# Designing a minibinder for a RelE/ParE family toxin

The target is a type II toxin-antitoxin system RelE/ParE family toxin from Varibaculum.

Target sequence: MSARYTVSYTRAAYNDLRGISSYISNSLLAPESAKRQTENLREQIRDLDTLPLRYPLVGWEPWRSMGIRRVAAGKYVIFYEVDENQEKVEVIRVVYSGRNLEEITKDLEK

Starting binder sequence: QRFFDDPDFRLLAAAQLSNFLEGEPDGANREAIIDAFLSTDFSDEKSLFDFFLRAALEQRERRKARQ

Folding the sequences together gives this model.
């Protein structure tokens, strides 16, 4: 059985998620979509409790040397850190990507 | 190609900054972060990620320093 990590948020990551929900609900006038997308993000974050090293490190400095990892989630990128000794994952930020997930995937397939 | 071609994208980045600032209690830090955002040329996705990661990690370090 694999270890199960404790997943937490920085203050910034917590506010990122709140802001995403508010933006979709209020600015896009789509409160149902806001709940669904926020729930999907929370689920992807919760799933980092298992095998959190499966996603790659950020590919450039200083983040790579700091051990910051990234995973795409819809139009957002989740940045997080793993402490293997403490079995903890800390989500640093959830950031709106400048490009949609489809284009990121195409770059990886080249 | 160009990172900020879409006006909606710039508004989304500004909204994300605003949400971060709601969690930053220190006025001098808020002003410094706003000045940095306004003076940064976000020419690519990497520069946006760098900005937001620095802001979050510096905030985390300030919070730890209170211990």
């Amino acid at each position: 059985m694999s270890a199960r990590y404790t997943v937490s948020y920085t203050r910034a990551a917590y506010n990122d998620l709140r802001g995403i929900s508010s933006y979709i609900s209020n600015s896009l006038l789509a409160p149902e979509s806001a709940k669904r997308q926020t729930e999907n993000l929370r689920e992807q974050i919760r799933d980092l409790d298992t095998l959190p090293l499966r996603y790659p490190l950020v590919g450039w400095e200083p983040w790579r040397s700091m051990g910051i990892r990234r995973v795409a989630a819809g139009k957002y990128v989740i940045f997080y850190e793993v402490d293997e000794n403490q079995e903890k994952v800390e989500v640093i930020r959830v950031v709106y990507s400048g490009r949609n997930l489809e284009e990121i995937t195409k770059d990886l397939e080249k | 190609q160009r990172f900020f071609d879409d006006p909606d994208f710039r508004l989304l980045a500004a909204a994300q900054l605003s949400n971060f600032l709601e969690g930053e209690p220190d006025g001098a830090n808020r002003e410094a972060i706003i000045d940095a955002f306004l003076s940064t040329d976000f020419s690519d996705e990497k520069s946006l990620f760098d900005f937001f990661l620095r802001a979050a990690l510096e905030q985390r370090e300030r919070r730890k320093a209170r211990q």

All structures and binding effects described here are computed predictions, not laboratory measurements.

Mutant 1. The binder edits p.Gln16Glu, p.Asp50Ala and p.Leu53Ala together are predicted to bind far more weakly than the parent sequence, here the starting design. In the parent, Gln16 in helix 1 hydrogen-bonds to target Asp16 and the backbone of Val94 and Tyr96. In helix 3, Asp50 hydrogen-bonds to target Trp60 and Trp63, while Leu53 rests against target Trp63 and Phe79. The mutant cannot be placed reliably, and no single edit can be blamed.

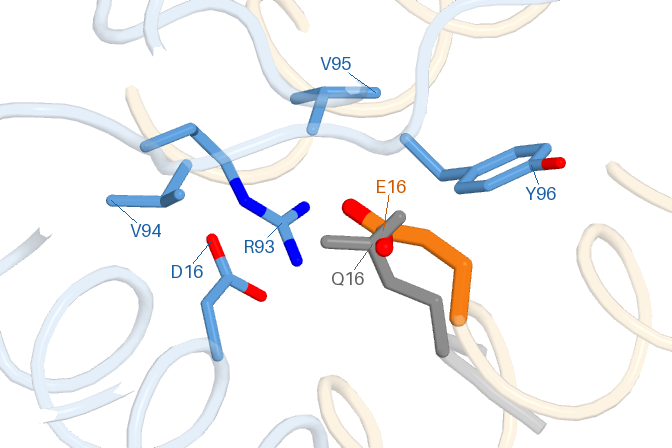
p.Gln16Glu overlaid on the parent's pose near target Asp16, Arg93 and Val94, with the old side chain gray, the new one orange and target residues blue. Each close-up shows one of several predicted models, with close polar atoms joined by dashes; the description keeps to bonds found in a majority of the models.

Mutant 2. With p.Phe3Met, predicted affinity is essentially unchanged. This binder loop residue trades contact with target Gly98 for neighboring Ser97, and binder Gln16 stops touching target Val95. An aromatic ring seems unnecessary here, and the parent sequence stays.

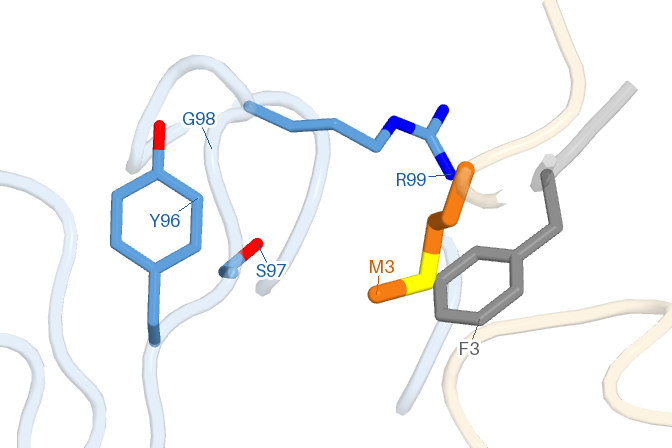
p.Phe3Met beside target Ser97 and Gly98.

Mutant 3. Combining p.Arg54Gly, p.Arg60Leu and p.Arg63Tyr is expected to hurt greatly. In the parent's helix 3, Arg54 leans on target Trp63, Arg60 forms salt bridges with target Glu81 and Glu90, and Arg63 lies near target Arg11. No dependable binding geometry emerges. Leucine cannot pair with acids and glycine tends to destabilize helices, so either could contribute.

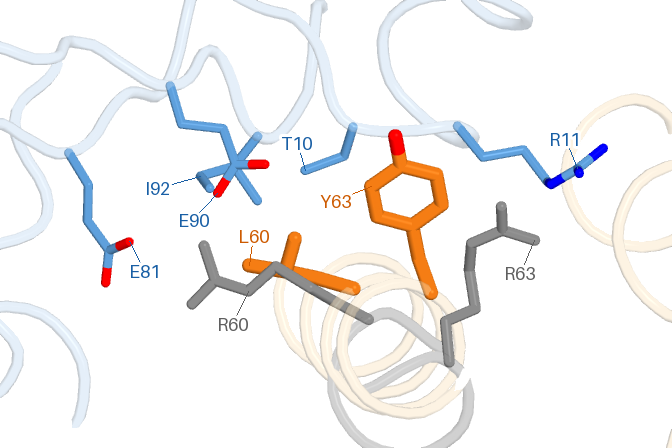
p.Arg60Leu and p.Arg63Tyr overlaid on the parent's pose near target Arg11, Glu81 and Glu90.

Mutant 4. On its own, p.Leu53Gln sharply decreases predicted affinity. Binder Leu53 sits against the rings of target Trp63 and Phe79, whereas the glutamine version has no settled position on the target. Burying a polar amide on this aromatic surface probably costs hydration without supplying hydrogen bonds in return.

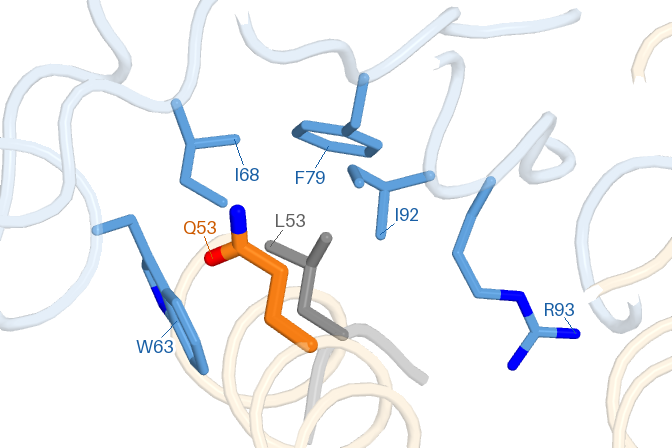
p.Leu53Gln overlaid on the parent's pose beside target Trp63 and Phe79.

Mutant 5. A binder carrying p.Phe9Leu and p.Ala15Arg is predicted to bind more tightly. Both lie in helix 1. Phe9 rests on target Tyr96 and Ser97, while Leu9 only grazes Ser97. Ala15 has no consistent partner, but the long Arg15 reaches target Tyr23, a plausible though unisolated source of the gain. Elsewhere, the binder's Gly23 backbone gains a hydrogen bond to target Arg11, while binder Phe49 and Arg54 ease away from target Val77 and Trp63, respectively. This becomes the parent sequence.

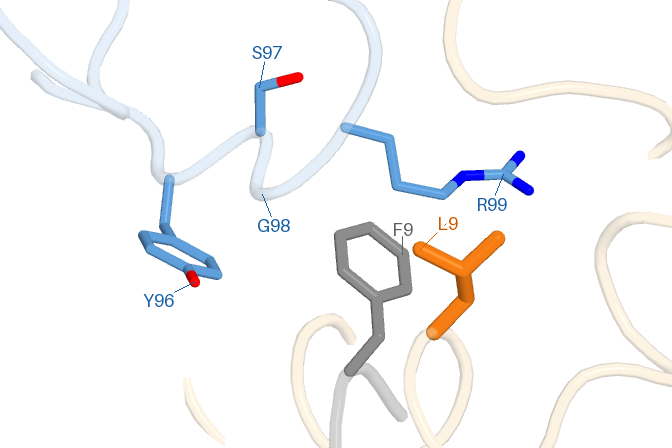
p.Phe9Leu beside target Tyr96 and Ser97.

Mutant 6. The edit p.Arg54Gln is expected to hurt. Both the old and new helix 3 side chains merely brush target Trp63, so the contacts do not explain the result. Arg54 stays.

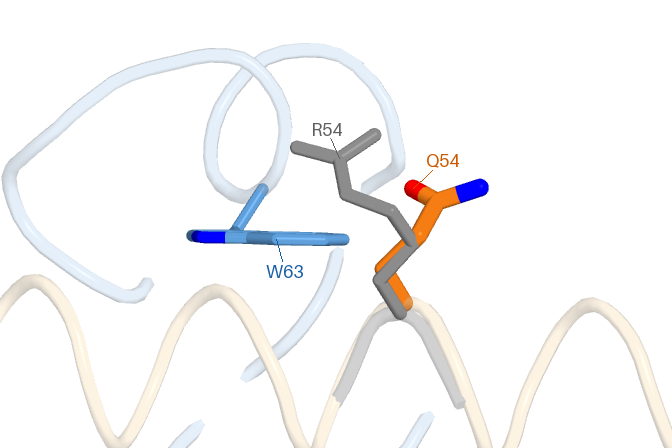
p.Arg54Gln beside target Trp63.

Mutant 7. Predicted affinity increases with p.Leu12Trp. In the parent's helix 1, Leu12 contacts target Tyr96, whereas tryptophan reaches both Tyr96 and Tyr23. Its broad indole ring probably fills the space beside these tyrosines better. Although binder Glu45 loosens from target Ser97, Trp12 joins Leu9 and Arg15 in the parent sequence.

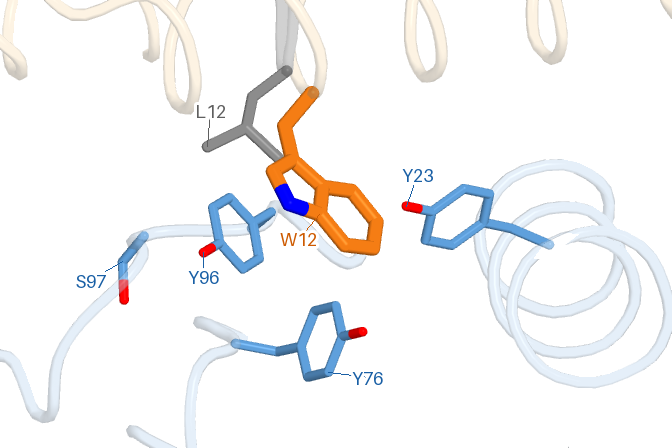
p.Leu12Trp with target Tyr23 and Tyr96.

Mutant 8. Together, p.Arg15Tyr, p.Asp50Phe and p.Leu53Ile are predicted to bind much more weakly. The parent uses Arg15 against target Tyr23, Asp50 to hydrogen-bond with target Trp60 and Trp63, and Leu53 against target Trp63, Phe79 and Ile92. Phenylalanine cannot replace those hydrogen bonds, and isoleucine branches closer to the backbone than leucine. With three edits and no reliable complex, these remain possible causes only.

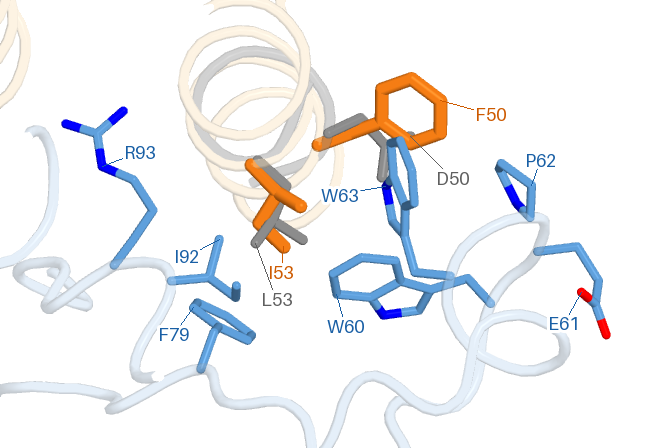
p.Leu53Ile and p.Asp50Phe near target Trp60, Trp63 and Phe79.

Mutant 9. With p.Trp12Tyr, predicted affinity decreases. Binder Tyr12 still lies against target Tyr96 and adds a hydrogen bond to its backbone, but no longer reaches target Tyr23. Since tryptophan outperforms both leucine and tyrosine, broad coverage seems to matter more than this extra bond. Trp12 is retained.

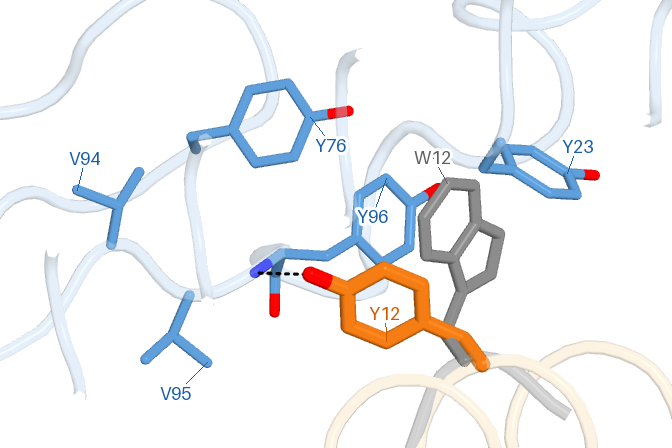
p.Trp12Tyr with target Tyr23 and Tyr96.

Mutant 10. Introduced alone, p.Gln16Glu is expected to hurt severely. Binder Gln16 hydrogen-bonds to target Asp16 and the Val94 backbone. Glutamate has nearly the same shape but cannot donate hydrogen bonds, and it brings a negative charge close to Asp16. It does form a salt bridge with target Arg93. Binder Asp6 also pairs with target Arg99 and binder Glu45 meets target Ile104, while the Gly23 bond to target Arg11 disappears. The gains apparently cannot offset the repulsion and lost bonds.

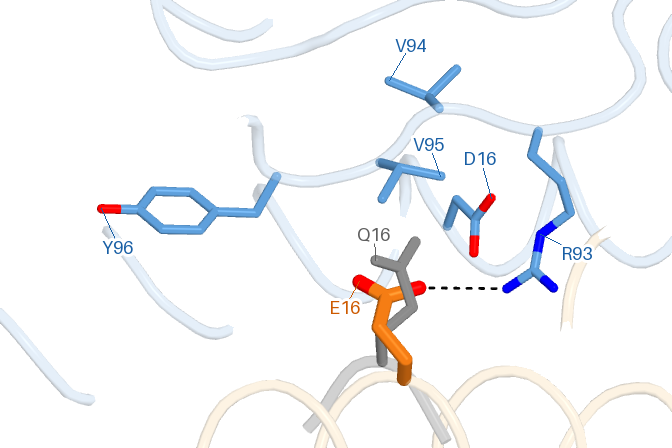
p.Gln16Glu among target Asp16, Arg93 and Val94.

Mutant 11. A large decrease in predicted affinity follows p.Gly23Tyr in helix 1. The binder's tyrosine contacts target Asn15 and Arg18, hydrogen-bonding to the latter, but the glycine's backbone bond to target Arg11 is gone. Binder Glu22 also loses its salt bridge to target Arg18, and binder Gln16 leaves target Val95. The bulky ring may shift how the helix sits.

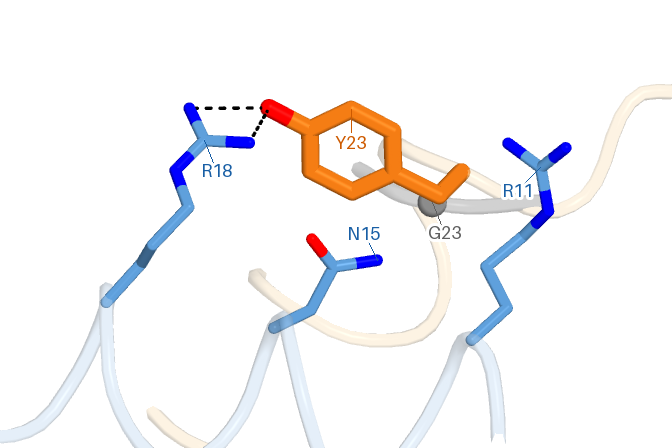
p.Gly23Tyr near target Arg11, Asn15 and Arg18.

Mutant 12. The single edit p.Arg60Ser yields a binder predicted to bind far more weakly, with no trustworthy placement on the target. Binder Arg60 bridges Glu81 and Glu90 on the target's strands. Serine has neither the reach nor the charge to do so, suggesting that this pairing anchors helix 3.

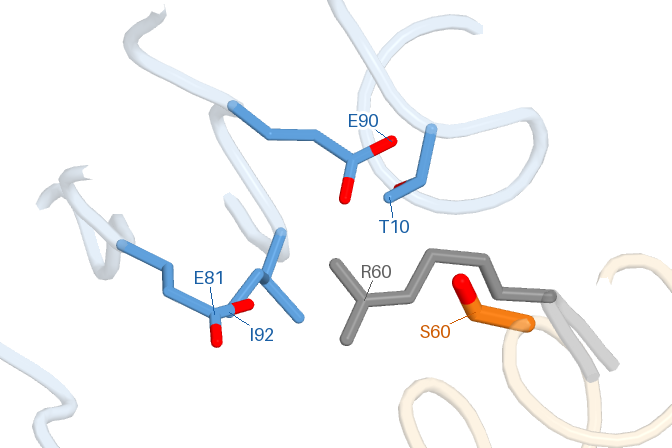
p.Arg60Ser opposite target Glu81 and Glu90.

Mutant 13. Pairing p.Pro25Asn with p.Glu45Asn is expected to hurt considerably. Binder Pro25, in a loop, just grazes target Arg11, and its replacement finds no regular partner. In helix 3, Glu45 scarcely meets target Ser97, whereas Asn45 rests on target Ile104. These small changes do not account for so large a loss, although removing proline could loosen the loop.

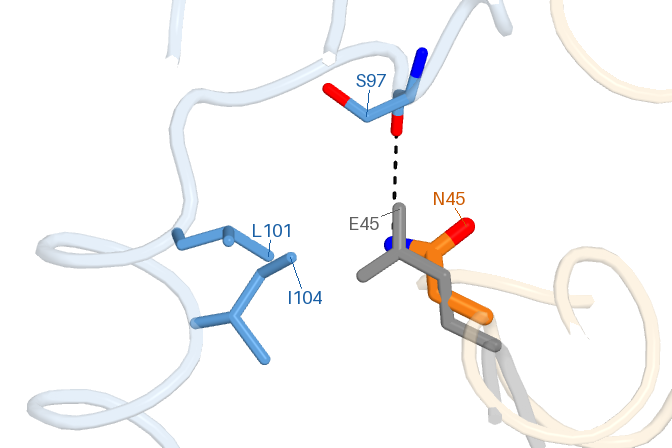
p.Glu45Asn near target Ser97 and Ile104.

Mutant 14. Predicted affinity decreases steeply with p.Arg15Ala, p.Gln16Ser and p.Arg60Glu, and the complex becomes uncertain. Alanine is probably too short for target Tyr23, and serine for the bonds to target Asp16 and Val94. Binder Glu60 would face target Glu81 and Glu90 with the same charge. Any of the three could contribute.

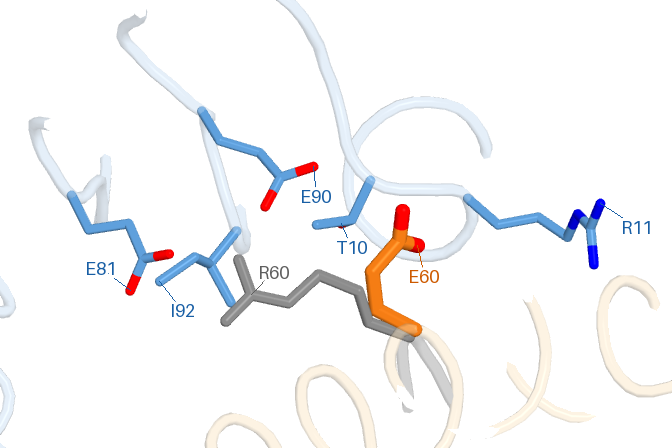
p.Arg60Glu opposite target Glu81 and Glu90.

Mutant 15. The helix 3 edits p.Glu45Arg, p.Lys46Arg and p.Arg60His are expected to hurt badly. In the parent, Glu45 brushes target Ser97 and Lys46 lies along target Trp60, but the mutant has no convincing placement. Histidine is shorter than arginine and mostly neutral, making it a poor partner for target Glu81 and Glu90. That fits mutant 12, though the other edits may share responsibility.

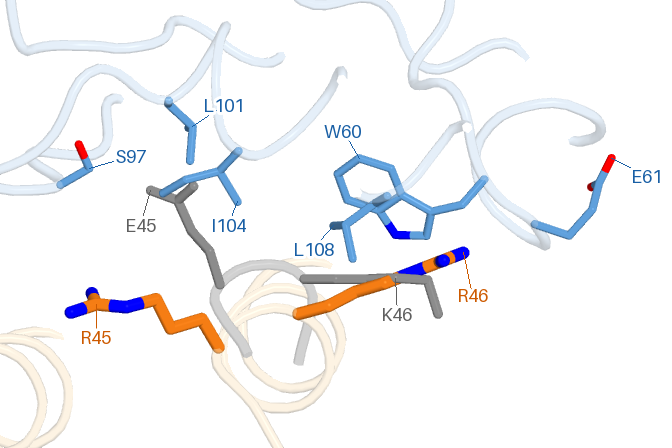
p.Lys46Arg and p.Glu45Arg near target Trp60, Ser97 and Ile104.

Mutant 16. With p.Arg15Glu and p.Phe52Lys, the binder is predicted to bind much more weakly. Glu15 only skims target Gly19, Ser22 and Tyr23, losing arginine's firm contact with the ring. In helix 3, Lys52 keeps phenylalanine's backbone bond and packing with target Arg93 and adds target Val95, but it puts two positive charges together. Binder Gln16 also loses its contacts with target Asp16, Val94 and Val95, so the harm may spread beyond the edited sites.

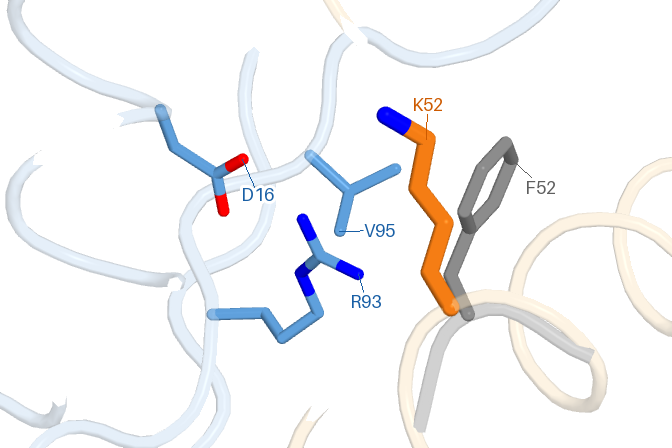
p.Phe52Lys beside target Arg93 and Val95.

Mutant 17. Combining p.Phe20Tyr, p.Phe49Leu and p.Arg63Pro greatly decreases predicted affinity and leaves the binding geometry unresolved. In the parent, Phe20 touches target Ala12, Phe49 covers target Trp60, Phe79 and Val95, and Arg63 meets target Arg11. Leucine may underfill the aromatic patch, tyrosine adds a hydroxyl needing a partner, and proline may break helix 3. Their effects cannot be separated.

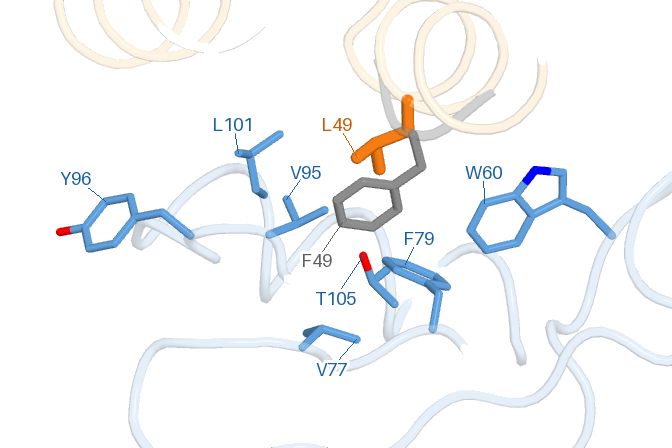
p.Phe49Leu among target Trp60, Phe79 and Val95.

Mutant 18. The combination of p.Asn19Phe, p.Glu45Pro and p.Arg63Glu is predicted to bind more tightly. In helix 1, Asn19 only brushes target Asn15 and Gly19, whereas Phe19 lies across target Asp16, Gly19 and Ile20, where glycine leaves room for a ring. Pro45, early in helix 3 where proline is better tolerated, exchanges a faint contact with target Ser97 for the nonpolar Ile104 and Leu108. Glu63 replaces a like-charge encounter with a salt bridge to target Arg11. Binder Trp12 and Gln59 gain hydrogen bonds to the backbones of target Tyr96 and Ala12, respectively, while the Gly23 bond to target Arg11 and Phe52's packing against target Arg93 are lost. No edit is isolated, and all three are kept.

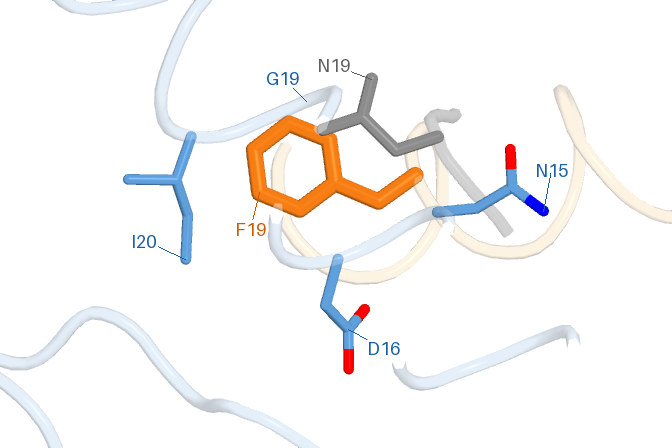
p.Asn19Phe against target Asp16, Gly19 and Ile20.

Mutant 18 is the best design overall, predicted to bind far more tightly than the starting sequence and with a confidently modelled interface. It carries p.Phe9Leu, p.Leu12Trp, p.Ala15Arg, p.Asn19Phe, p.Glu45Pro and p.Arg63Glu.

Final binder sequence: QRFFDDPDLRLWAARQLSFFLEGEPDGANREAIIDAFLSTDFSDPKSLFDFFLRAALEQREREKARQ

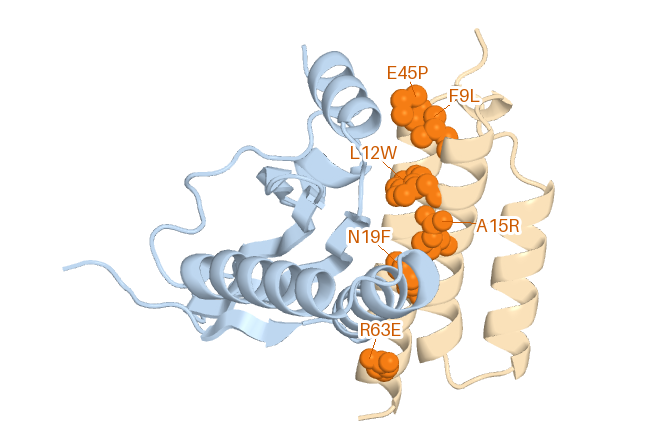
The final complex, with the target pale blue, the binder pale orange and side chains that differ from the start shown as orange spheres.

The predictions favor a binder that engages this target with two helices. In helix 1, single edits support a large tryptophan at position 12, which finally contacts target Val95, Tyr96 and Leu101, and a neutral hydrogen-bonding glutamine at 16, facing target Asp16 and Val94. In helix 3, they support a nonpolar leucine at 53 against target Trp63 and Phe79, and a long, positive arginine at 60 for target Glu81 and Glu90.

With support only from combined edits, the predictions also favor binder Arg15 against target Tyr23, Phe19 over target Gly19, Pro45 against target Ile104 and Leu108, and Glu63 opposite target Arg11. Binder Phe49 and Asp50 supply an aromatic ring and hydrogen-bond acceptors around the target's tryptophans.

The predictions disfavor an acid at binder position 16, a polar residue at 53, loss of the charge at 60, tyrosine at 23 and glutamine at 54. A positive charge at 52, beside target Arg93, is also suspect. Additional contacts do not reliably raise predicted affinity when they come at the expense of established ones.